Client: Which surface of the target, RusA, does this antibody Fv cover?

The target sequence is MAETITVTVPKALWMSENDRLHWQTKRRKTAALRALGAAEARRQHVPKLQAPVHVMARIKYPTATRADPNNANSTTKPLVDGFTDAGVWDDDDGTRVLGPDHRRAPGKAPKGCHVIEFIITSQAVPF

The starting antibody is VH: QVQLQESGPGLVKPSQTLSLTCSFSGFSLDSLIVFQGWIRQPSGKGLEWLAYIANDDSADYNPSLKSRLTISKDTSKNQVSLKITSVTAADTAVYFCARAYSLSFDYWGQGTLVTVSS VL: DIQMTQSTSSLSASVGDRVTITCRASQRIGKNLAWYQQKPGKAVKLLIYYASKLESGVPSRFSGSGSGTDYTLTISSLQQEDFATYFCQQLSDIPRTFGQGTKLEIK

Predicted structure:
């Protein structure tokens, strides 16, 4: 069973692995992204999933530039930490969150933002 | 709780400038994830998006009106303002302020009627 | 500008009916579509964002669907409080255009 969490990330919060940010700015954006992830998981009423889980981030970009989607990890990682904060999975010693893996989605996001669809699949094997 | 309240002049004469203010409570204009915008509705007509402004003061305007529109914010007062210059009877409408979040307008004010008449 | 067309301007239905309201975009909008409810004397209410996501506090009888250019709002069992005008809005491009509205009237 897969669950989908859709997050719209304003330009002001978008971070790429290629960015050169002052550490205070990176810390502030990271905290805001984590809070955003938790808020969206709660708003979308995402049910608790049984770990281990795999997370795929499908990213719609606002421009046609040749961005490597793997550079989005600076943005998607804090968002996924926010999903943990919201209780989408247990945060205990047995919890396993694989990824996020990153893929570019077709089409363009609206000007001034990225739209990310997180596809979360439980990897638990039924007995 | 999030609340928005429009304030406007009620009546404006043609060719003058219409000034509107939106006061917010329950969230901060310092937020990196929300925008503030304006939408209007002429009597018995549909909704028309006018503008919105982001935390960093960047703004987008309806291109059909952009030469007459200015949106601004005052973070210290938790207020956003819209000015429309050179008004005509076509600008008579109910004006709504609204918060944009996650590519939707999730909270709206009650609206304020502005009539442009001699 | 992206034109948003709600082909039905007025719709009559009875309490308990399943109601579907349609919205068509003049070009693909990538699910960047919201649905709103407007009642006289009340603030406009967001129902659905990103074509299909239900806003907090909105009854589960409301649902949205669609992709590309064609989108629908469905009320699975109409209630008396659902008498209102319903607007779609695209947020894919500037200006953020609305459909002309569908007034839902209860028989």
């Amino acid at each position: 069973m897969a669950e989908t969490i859709t997050v719209t990330v304003p330009k002001a919060l978008w971070m790429s692995e290629n960015d050169r940010l002052h550490w205070q700015t990176k810390r502030r954006k990271t905290a805001a992204l984590r809070a955003l992830g938790a808020a969206e998981a709660r708003r979308q009423h995402v049910p608790k999933l049984q770990a281990p889980v795999h997370v795929m981030a499908r990213i719609k970009y606002p421009t046609a530039t040749r961005a490597d989607p793997n550079n989005a990890n600076s943005t998607t990682k804090p968002l996924v930490d926010g999903f943990t904060d919201a209780g989408v999975w247990d945060d205990d010693d047995g919890t396993r969150v694989l990824g996020p893996d990153h893929r570019r989605a077709p089409g363009k996001a609206p000007k001034g933002c990225h739209v990310i669809e997180f596809i979360i699949t439980s990897q638990a094997v039924p007995f | 709780q999030v609340q928005l309240q429009e304030s406007g002049p009620g009546l404006v004469k043609p060719s003058q400038t219409l000034s509107l203010t939106c006061s917010f409570s329950g969230f901060s204009l310092d937020s990196l994830i929300v925008f503030q915008g304006w939408i209007r509705q002429p009597s018995g007509k549909g909704l028309e998006w006018l503008a919105y402004i982001a935390n960093d003061d960047s703004a987008d305007y309806n291109p059909s009106l952009k030469s007459r529109l200015t949106i601004s914010k005052d973070t210290s007062k938790n207020q956003v303002s819209l000015k429309i210059t050179s008004v005509t009877a076509a600008d008579t409408a109910v004006y709504f302020c609204a918060r944009a979040y996650s590519l939707s307008f999730d909270y709206w004010g009650q609206g304020t009627l502005v009539t442009v008449s001699s | 500008d992206i034109q948003m067309t709600q082909s039905t301007s007025s719709l009559s239905a009875s309490v308990g009916d399943r109601v579907t309201i349609t919205c068509r975009a003049s070009q693909r909008i990538g699910k960047n579509l919201a649905w709103y409810q407007q009642k006289p004397g009340k603030a406009v209410k967001l129902l659905i964002y990103y074509a299909s996501k239900l806003e907090s506090g909105v009854p589960s009888r409301f649902s949205g669907s669609g992709s590309g250019t064609d989108y629908t709002l469905t009320i699975s069992s109409l209630q008396q409080e659902d008498f209102a005008t319903y607007f779609c809005q695209q947020l894919s491009d500037i200006p953020r255009t609305f459909g002309q509205g569908t007034k839902l009237e209860i028989k």

Consultant: It covers a patch of strands, helices and loops, with nonpolar residues such as Leu13, Leu36 and Pro110 alongside charged Glu40, Arg43 and Lys111. Target residues carry no prefix, while H: and L: mark the antibody's heavy and light chains, each numbered sequentially. Nothing here is measured in a lab: structures and outcomes alike come from computer predictions.

Client: What comes of changing H:leucine 32 to proline and L:asparagine 32 to leucine?

Consultant: This variant is expected to be a stronger binder and becomes the template, the design that further substitutions build on. H:Pro32 in CDR-H1 keeps Leu13 but gives up Arg28. L:Leu32 in CDR-L1 keeps Pro110 and adds Val115, a nonpolar pair that plausibly suits leucine. L:Tyr49 gains a hydrogen bond to the Arg43 backbone, and L:Tyr50 trades its bond to Glu117 for one to the Thr8 backbone. Neither substitution can be credited alone.

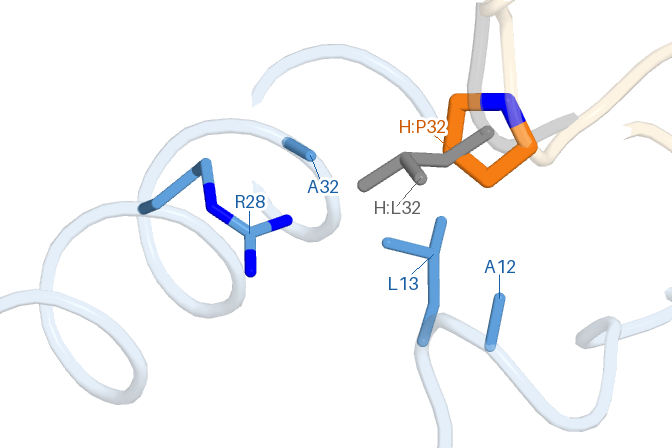
H:leucine 32 to proline, with the old side chain gray, the new one orange, and target residues including Leu13 and Arg28 blue. Dashes in these pictures mark polar contacts in a single prediction; a bond that most other predictions lack is treated as absent in the text.

Client: And H:serine 58 to aspartate with L:serine 52 to asparagine?

Consultant: Predicted binding is about the same, so the template stays. Neither serine has a steady target contact, nor does L:Asn52. H:Asp58 in CDR-H2 forms a salt bridge with Lys11, but a new charge pair need not bring a net gain.

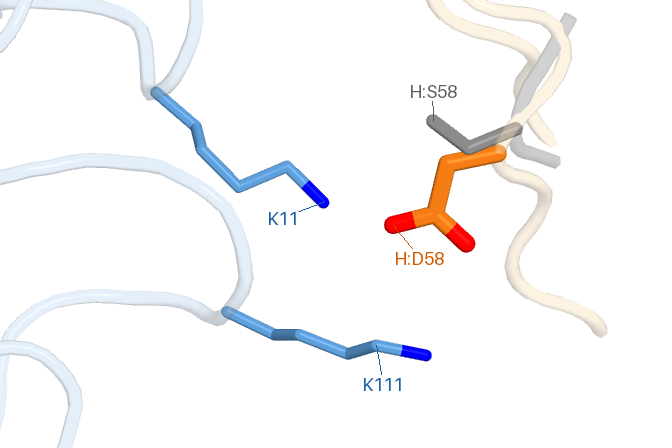
H:serine 58 to aspartate, shown with Lys11 and Lys111.

Client: What about L:glutamate 55 to glutamine with L:serine 92 to aspartate?

Consultant: A much weaker binder is expected. L:Glu55 in CDR-L2 forms a salt bridge with Arg43, which neutral glutamine only grazes. In CDR-L3, L:Ser92 brushes Pro110, whereas aspartate pairs with Lys60. H:Asp60 also loses its bridge to Lys111, so the new pairing apparently cannot repay the losses.

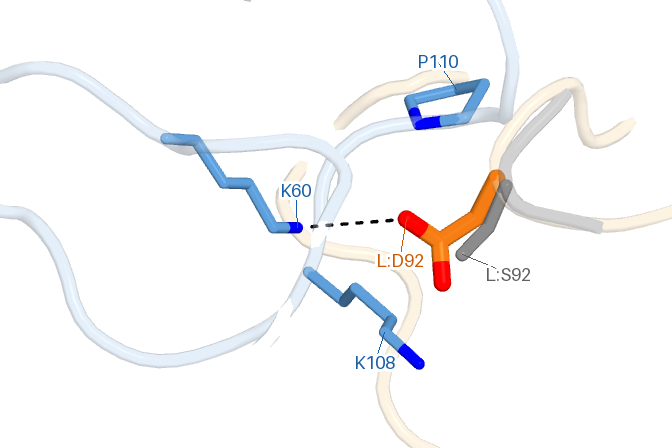
L:serine 92 to aspartate, shown with Lys60, Lys108 and Pro110.

Client: Suppose we change H:aspartate 60 to tyrosine and L:tyrosine 49 to serine?

Consultant: That variant is predicted to be a weaker binder. H:Tyr60 rests against Lys111 and Gly112 but cannot keep the salt bridge. In the framework, little L:Ser49 hardly reaches Arg43, giving up tyrosine's hydrogen bond and its packing against Arg43 and Gln44. Either loss could matter.

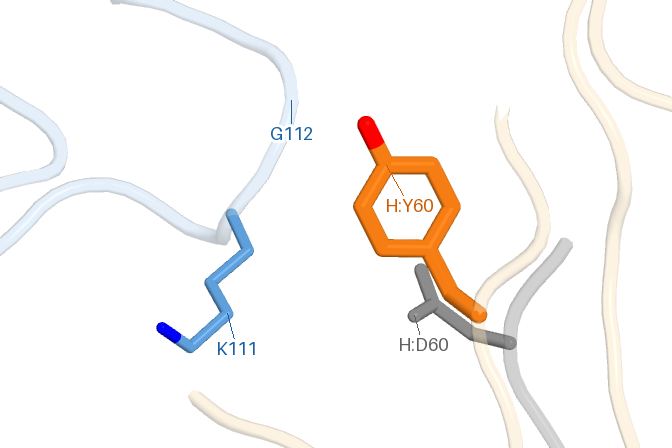
H:aspartate 60 to tyrosine, shown with Lys111 and Gly112.

Client: How do L:lysine 53 to aspartate and L:glutamate 55 to glycine fare?

Consultant: They give a far weaker predicted binder, docked differently. In the template, L:Lys53 hydrogen bonds to the Thr4 backbone and lies against Gln44, while L:Glu55 pairs with Arg43. Neither replacement holds a steady contact, suggesting that this stretch of CDR-L2 helps position the antibody.

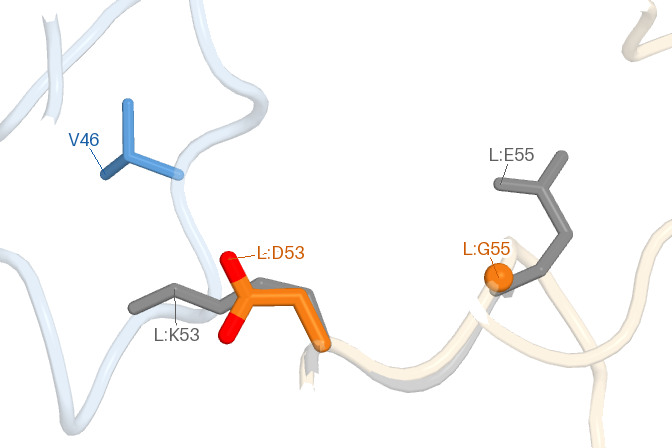
L:lysine 53 to aspartate and L:glutamate 55 to glycine, shown with Val46 and the old binder laid onto the new pose.

Client: And H:aspartate 60 to serine with L:leucine 91 to tyrosine?

Consultant: Binding is expected to be much weaker. Serine loses both the packing and the salt bridge with Lys111. L:Tyr91, like leucine, only skims Pro110, so target contacts do not reveal whether its bulk adds a cost.

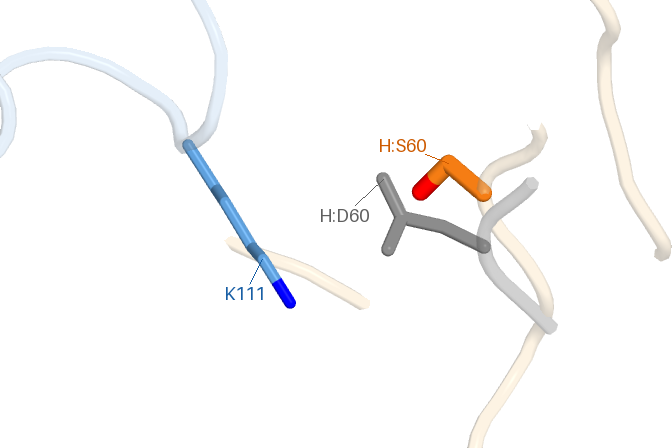
H:aspartate 60 to serine, shown with Lys111.

Client: What about L:tyrosine 49 to phenylalanine with L:leucine 54 to serine?

Consultant: This is expected to be a stronger binder, and both substitutions join the template. Phenylalanine keeps a ring against Arg43 and Gln44 but lacks the hydroxyl that bonds to the Arg43 backbone. L:Leu54 brushes Arg43, and serine brushes both Arg43 and His45. These contacts do not explain the gain.

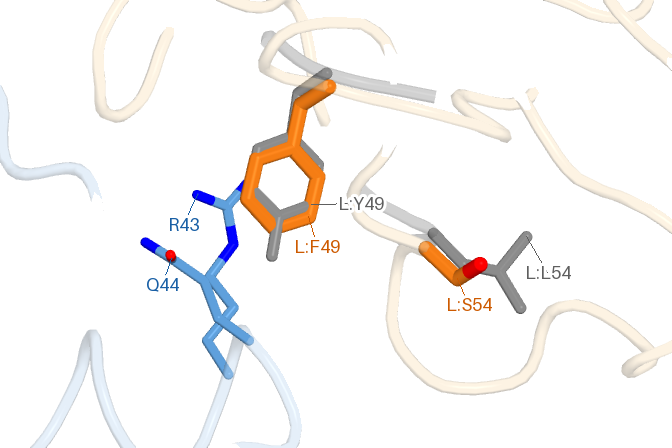
L:tyrosine 49 to phenylalanine and L:leucine 54 to serine, shown with Arg43 and Gln44.

Client: What follows from L:phenylalanine 49 to tyrosine with L:lysine 53 to arginine?

Consultant: The prediction is a much weaker binder than the new template. Tyrosine still covers Arg43 and Gln44. Arginine keeps the Thr4 backbone bond but loses lysine's other bond to Thr4 and its Gln44 contact. Elsewhere, H:Ser102 stops bonding to Glu40 and H:Ile33 leaves Pro10. Even conservative substitutions can apparently disturb the fit.

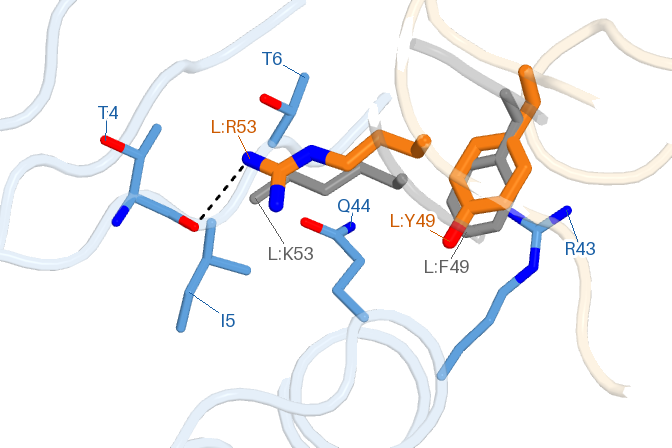
L:lysine 53 to arginine and L:phenylalanine 49 to tyrosine, shown with Thr4, Arg43 and Gln44.

Client: And H:serine 58 to aspartate together with H:aspartate 60 to serine?

Consultant: Expected binding is essentially unchanged, and the template stands. The Lys111 bridge disappears, while H:Asp58 pairs with Lys11 where serine has no partner. One bridge may offset the other, or neither may contribute much.

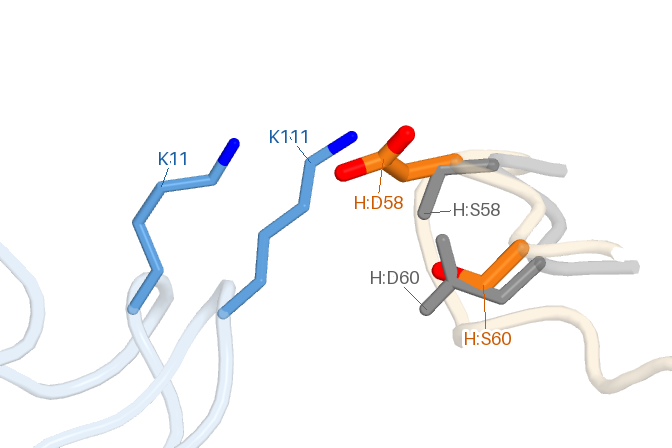
H:serine 58 to aspartate and H:aspartate 60 to serine, shown with Lys11 and Lys111.

Client: How about L:lysine 31 to asparagine with L:phenylalanine 49 to tyrosine?

Consultant: A weaker binder is predicted. Neither L:Lys31 nor asparagine steadily touches the target. Tyrosine keeps the ring contacts and regains the Arg43 backbone bond, yet L:Leu32 loses Val115 and L:Lys53 loses a bond to Thr4. This fits a preference for phenylalanine without isolating it.

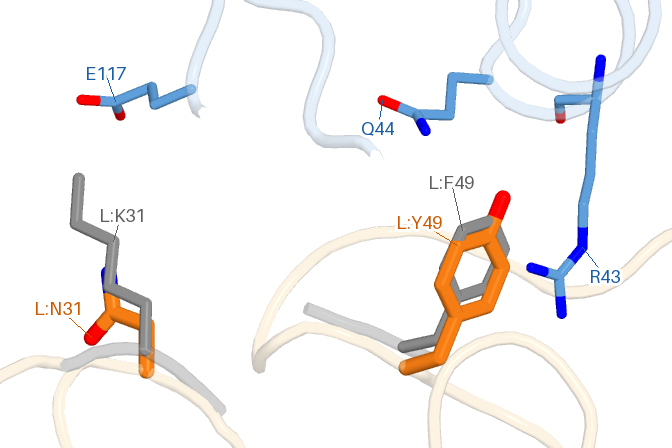
L:phenylalanine 49 to tyrosine and L:lysine 31 to asparagine, shown with Arg43, Gln44 and Glu117.

Client: What if L:phenylalanine 49 to tyrosine comes with L:serine 92 to aspartate?

Consultant: Modelled binding is far weaker, and the antibody shifts. The ring keeps Arg43 but loses Gln44. L:Asp92 again swaps a glancing Pro110 contact for a bridge to Lys60, and again H:Asp60 loses its Lys111 bridge. CDR-H1 also leaves Leu13 and Leu36. Reaching Lys60 may come at the expense of contacts elsewhere.

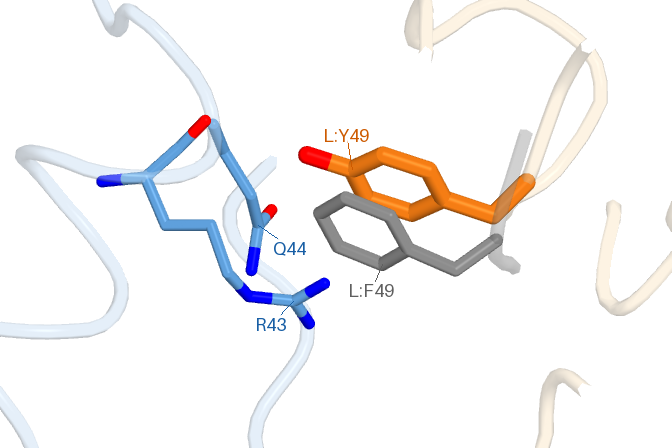
L:phenylalanine 49 to tyrosine, shown with Arg43 and Gln44.

Client: And H:serine 102 to aspartate with L:tyrosine 50 to threonine?

Consultant: This variant is expected to be a much weaker binder, with a shifted pose. H:Ser102 in CDR-H3 hydrogen bonds to Glu40. Aspartate instead bonds to Thr8 and pairs with Arg43, but puts a negative charge beside Glu40. L:Thr50 keeps Thr6 while losing tyrosine's bonds to Thr8. Both repulsion and threonine's shorter reach are plausible causes.

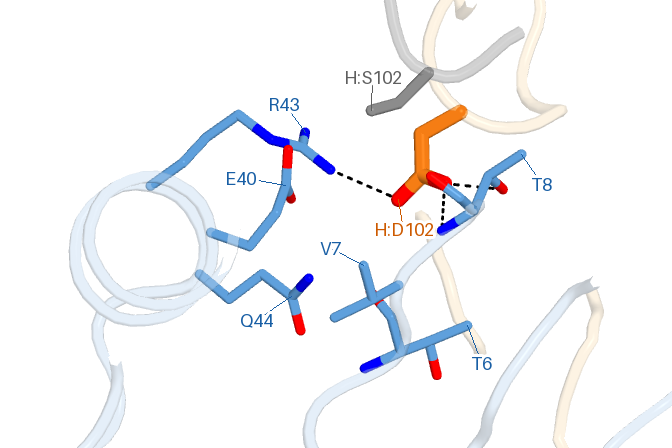
H:serine 102 to aspartate, shown with Thr8, Glu40 and Arg43.

Client: What do L:phenylalanine 49 to leucine and L:leucine 91 to methionine do?

Consultant: They weaken predicted binding greatly. L:Leu49 scarcely meets Arg43 and misses Gln44, while L:Met91 skims Pro110 just as leucine does. Being nonpolar seems insufficient to replace the flat ring, though methionine could share the blame.

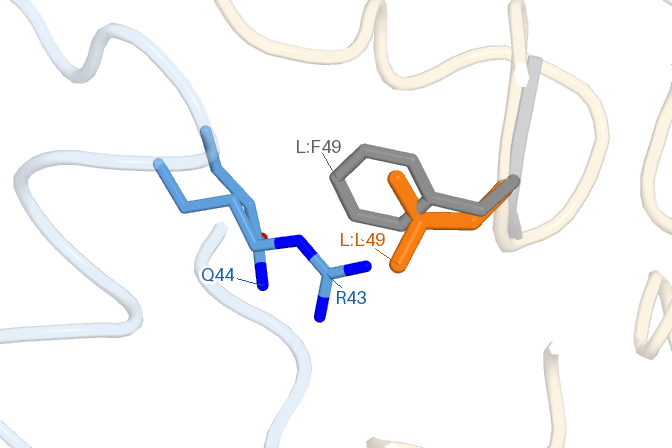
L:phenylalanine 49 to leucine, shown with Arg43 and Gln44.

Client: And L:leucine 32 to glutamine with L:glutamate 55 to glutamine?

Consultant: The expectation is a weaker binder. Polar L:Gln32 retains Pro110 but loses Val115. L:Gln55 offers Arg43 a hydrogen bond in place of a salt bridge, and an added bond from H:Ser102 to Arg43 apparently does not make up the difference.

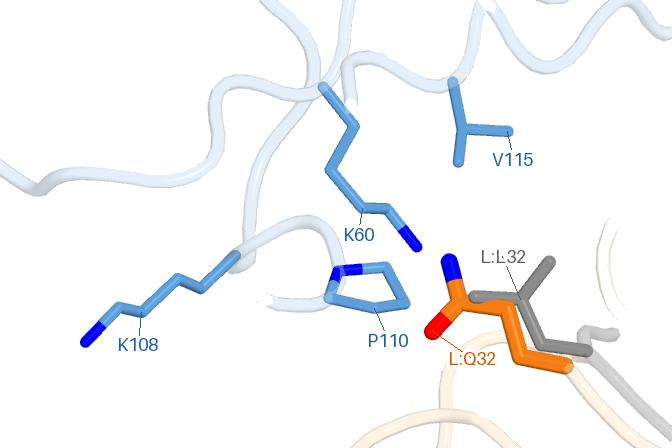
L:leucine 32 to glutamine, shown with Pro110 and Val115.

Client: Which design comes out best overall?

Consultant: The template carrying H:Pro32, L:Leu32, L:Phe49 and L:Ser54, which is expected to be a much stronger binder than the start and has a confidently predicted interface.

Its sequence is VH: QVQLQESGPGLVKPSQTLSLTCSFSGFSLDSPIVFQGWIRQPSGKGLEWLAYIANDDSADYNPSLKSRLTISKDTSKNQVSLKITSVTAADTAVYFCARAYSLSFDYWGQGTLVTVSS VL: DIQMTQSTSSLSASVGDRVTITCRASQRIGKLLAWYQQKPGKAVKLLIFYASKSESGVPSRFSGSGSGTDYTLTISSLQQEDFATYFCQQLSDIPRTFGQGTKLEIK

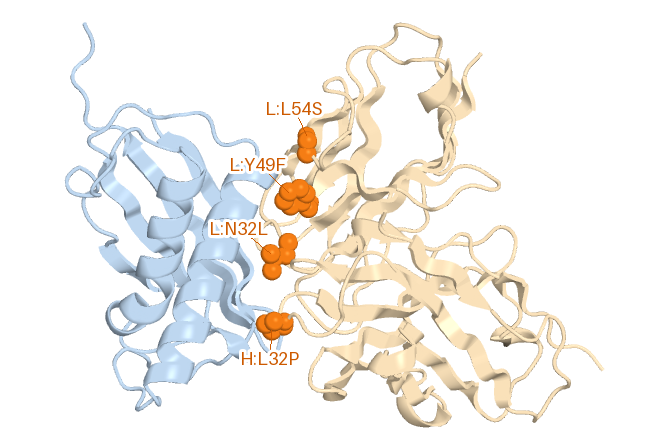
The whole final complex, with the target pale blue, the binder pale orange, and side chains that differ from the start as orange spheres.

Client: So what does this target want from a binder?

Consultant: Because the substitutions come in pairs, preferences at single positions are inferences. Around Arg43 and Gln44, the predictions favor an aromatic ring, preferably L:Phe49, with negatively charged L:Glu55 and with L:Lys53 reaching Thr4. They also favor nonpolar L:Leu32 across Pro110 and Val115, L:Tyr50 bonding to Thr8, and small, neutral H:Ser102 beside Glu40. H:Pro32 covers Leu13, while H:Ile33, H:Tyr101 and H:Leu103 supply packing that no variant tests. H:Asp60 pairs with Lys111, though an aspartate facing Lys11 does about as well.

The predictions disfavor removing the ring or the negative charge that meets Arg43, placing an acid beside Glu40, and introducing L:Asp92, despite its salt bridge.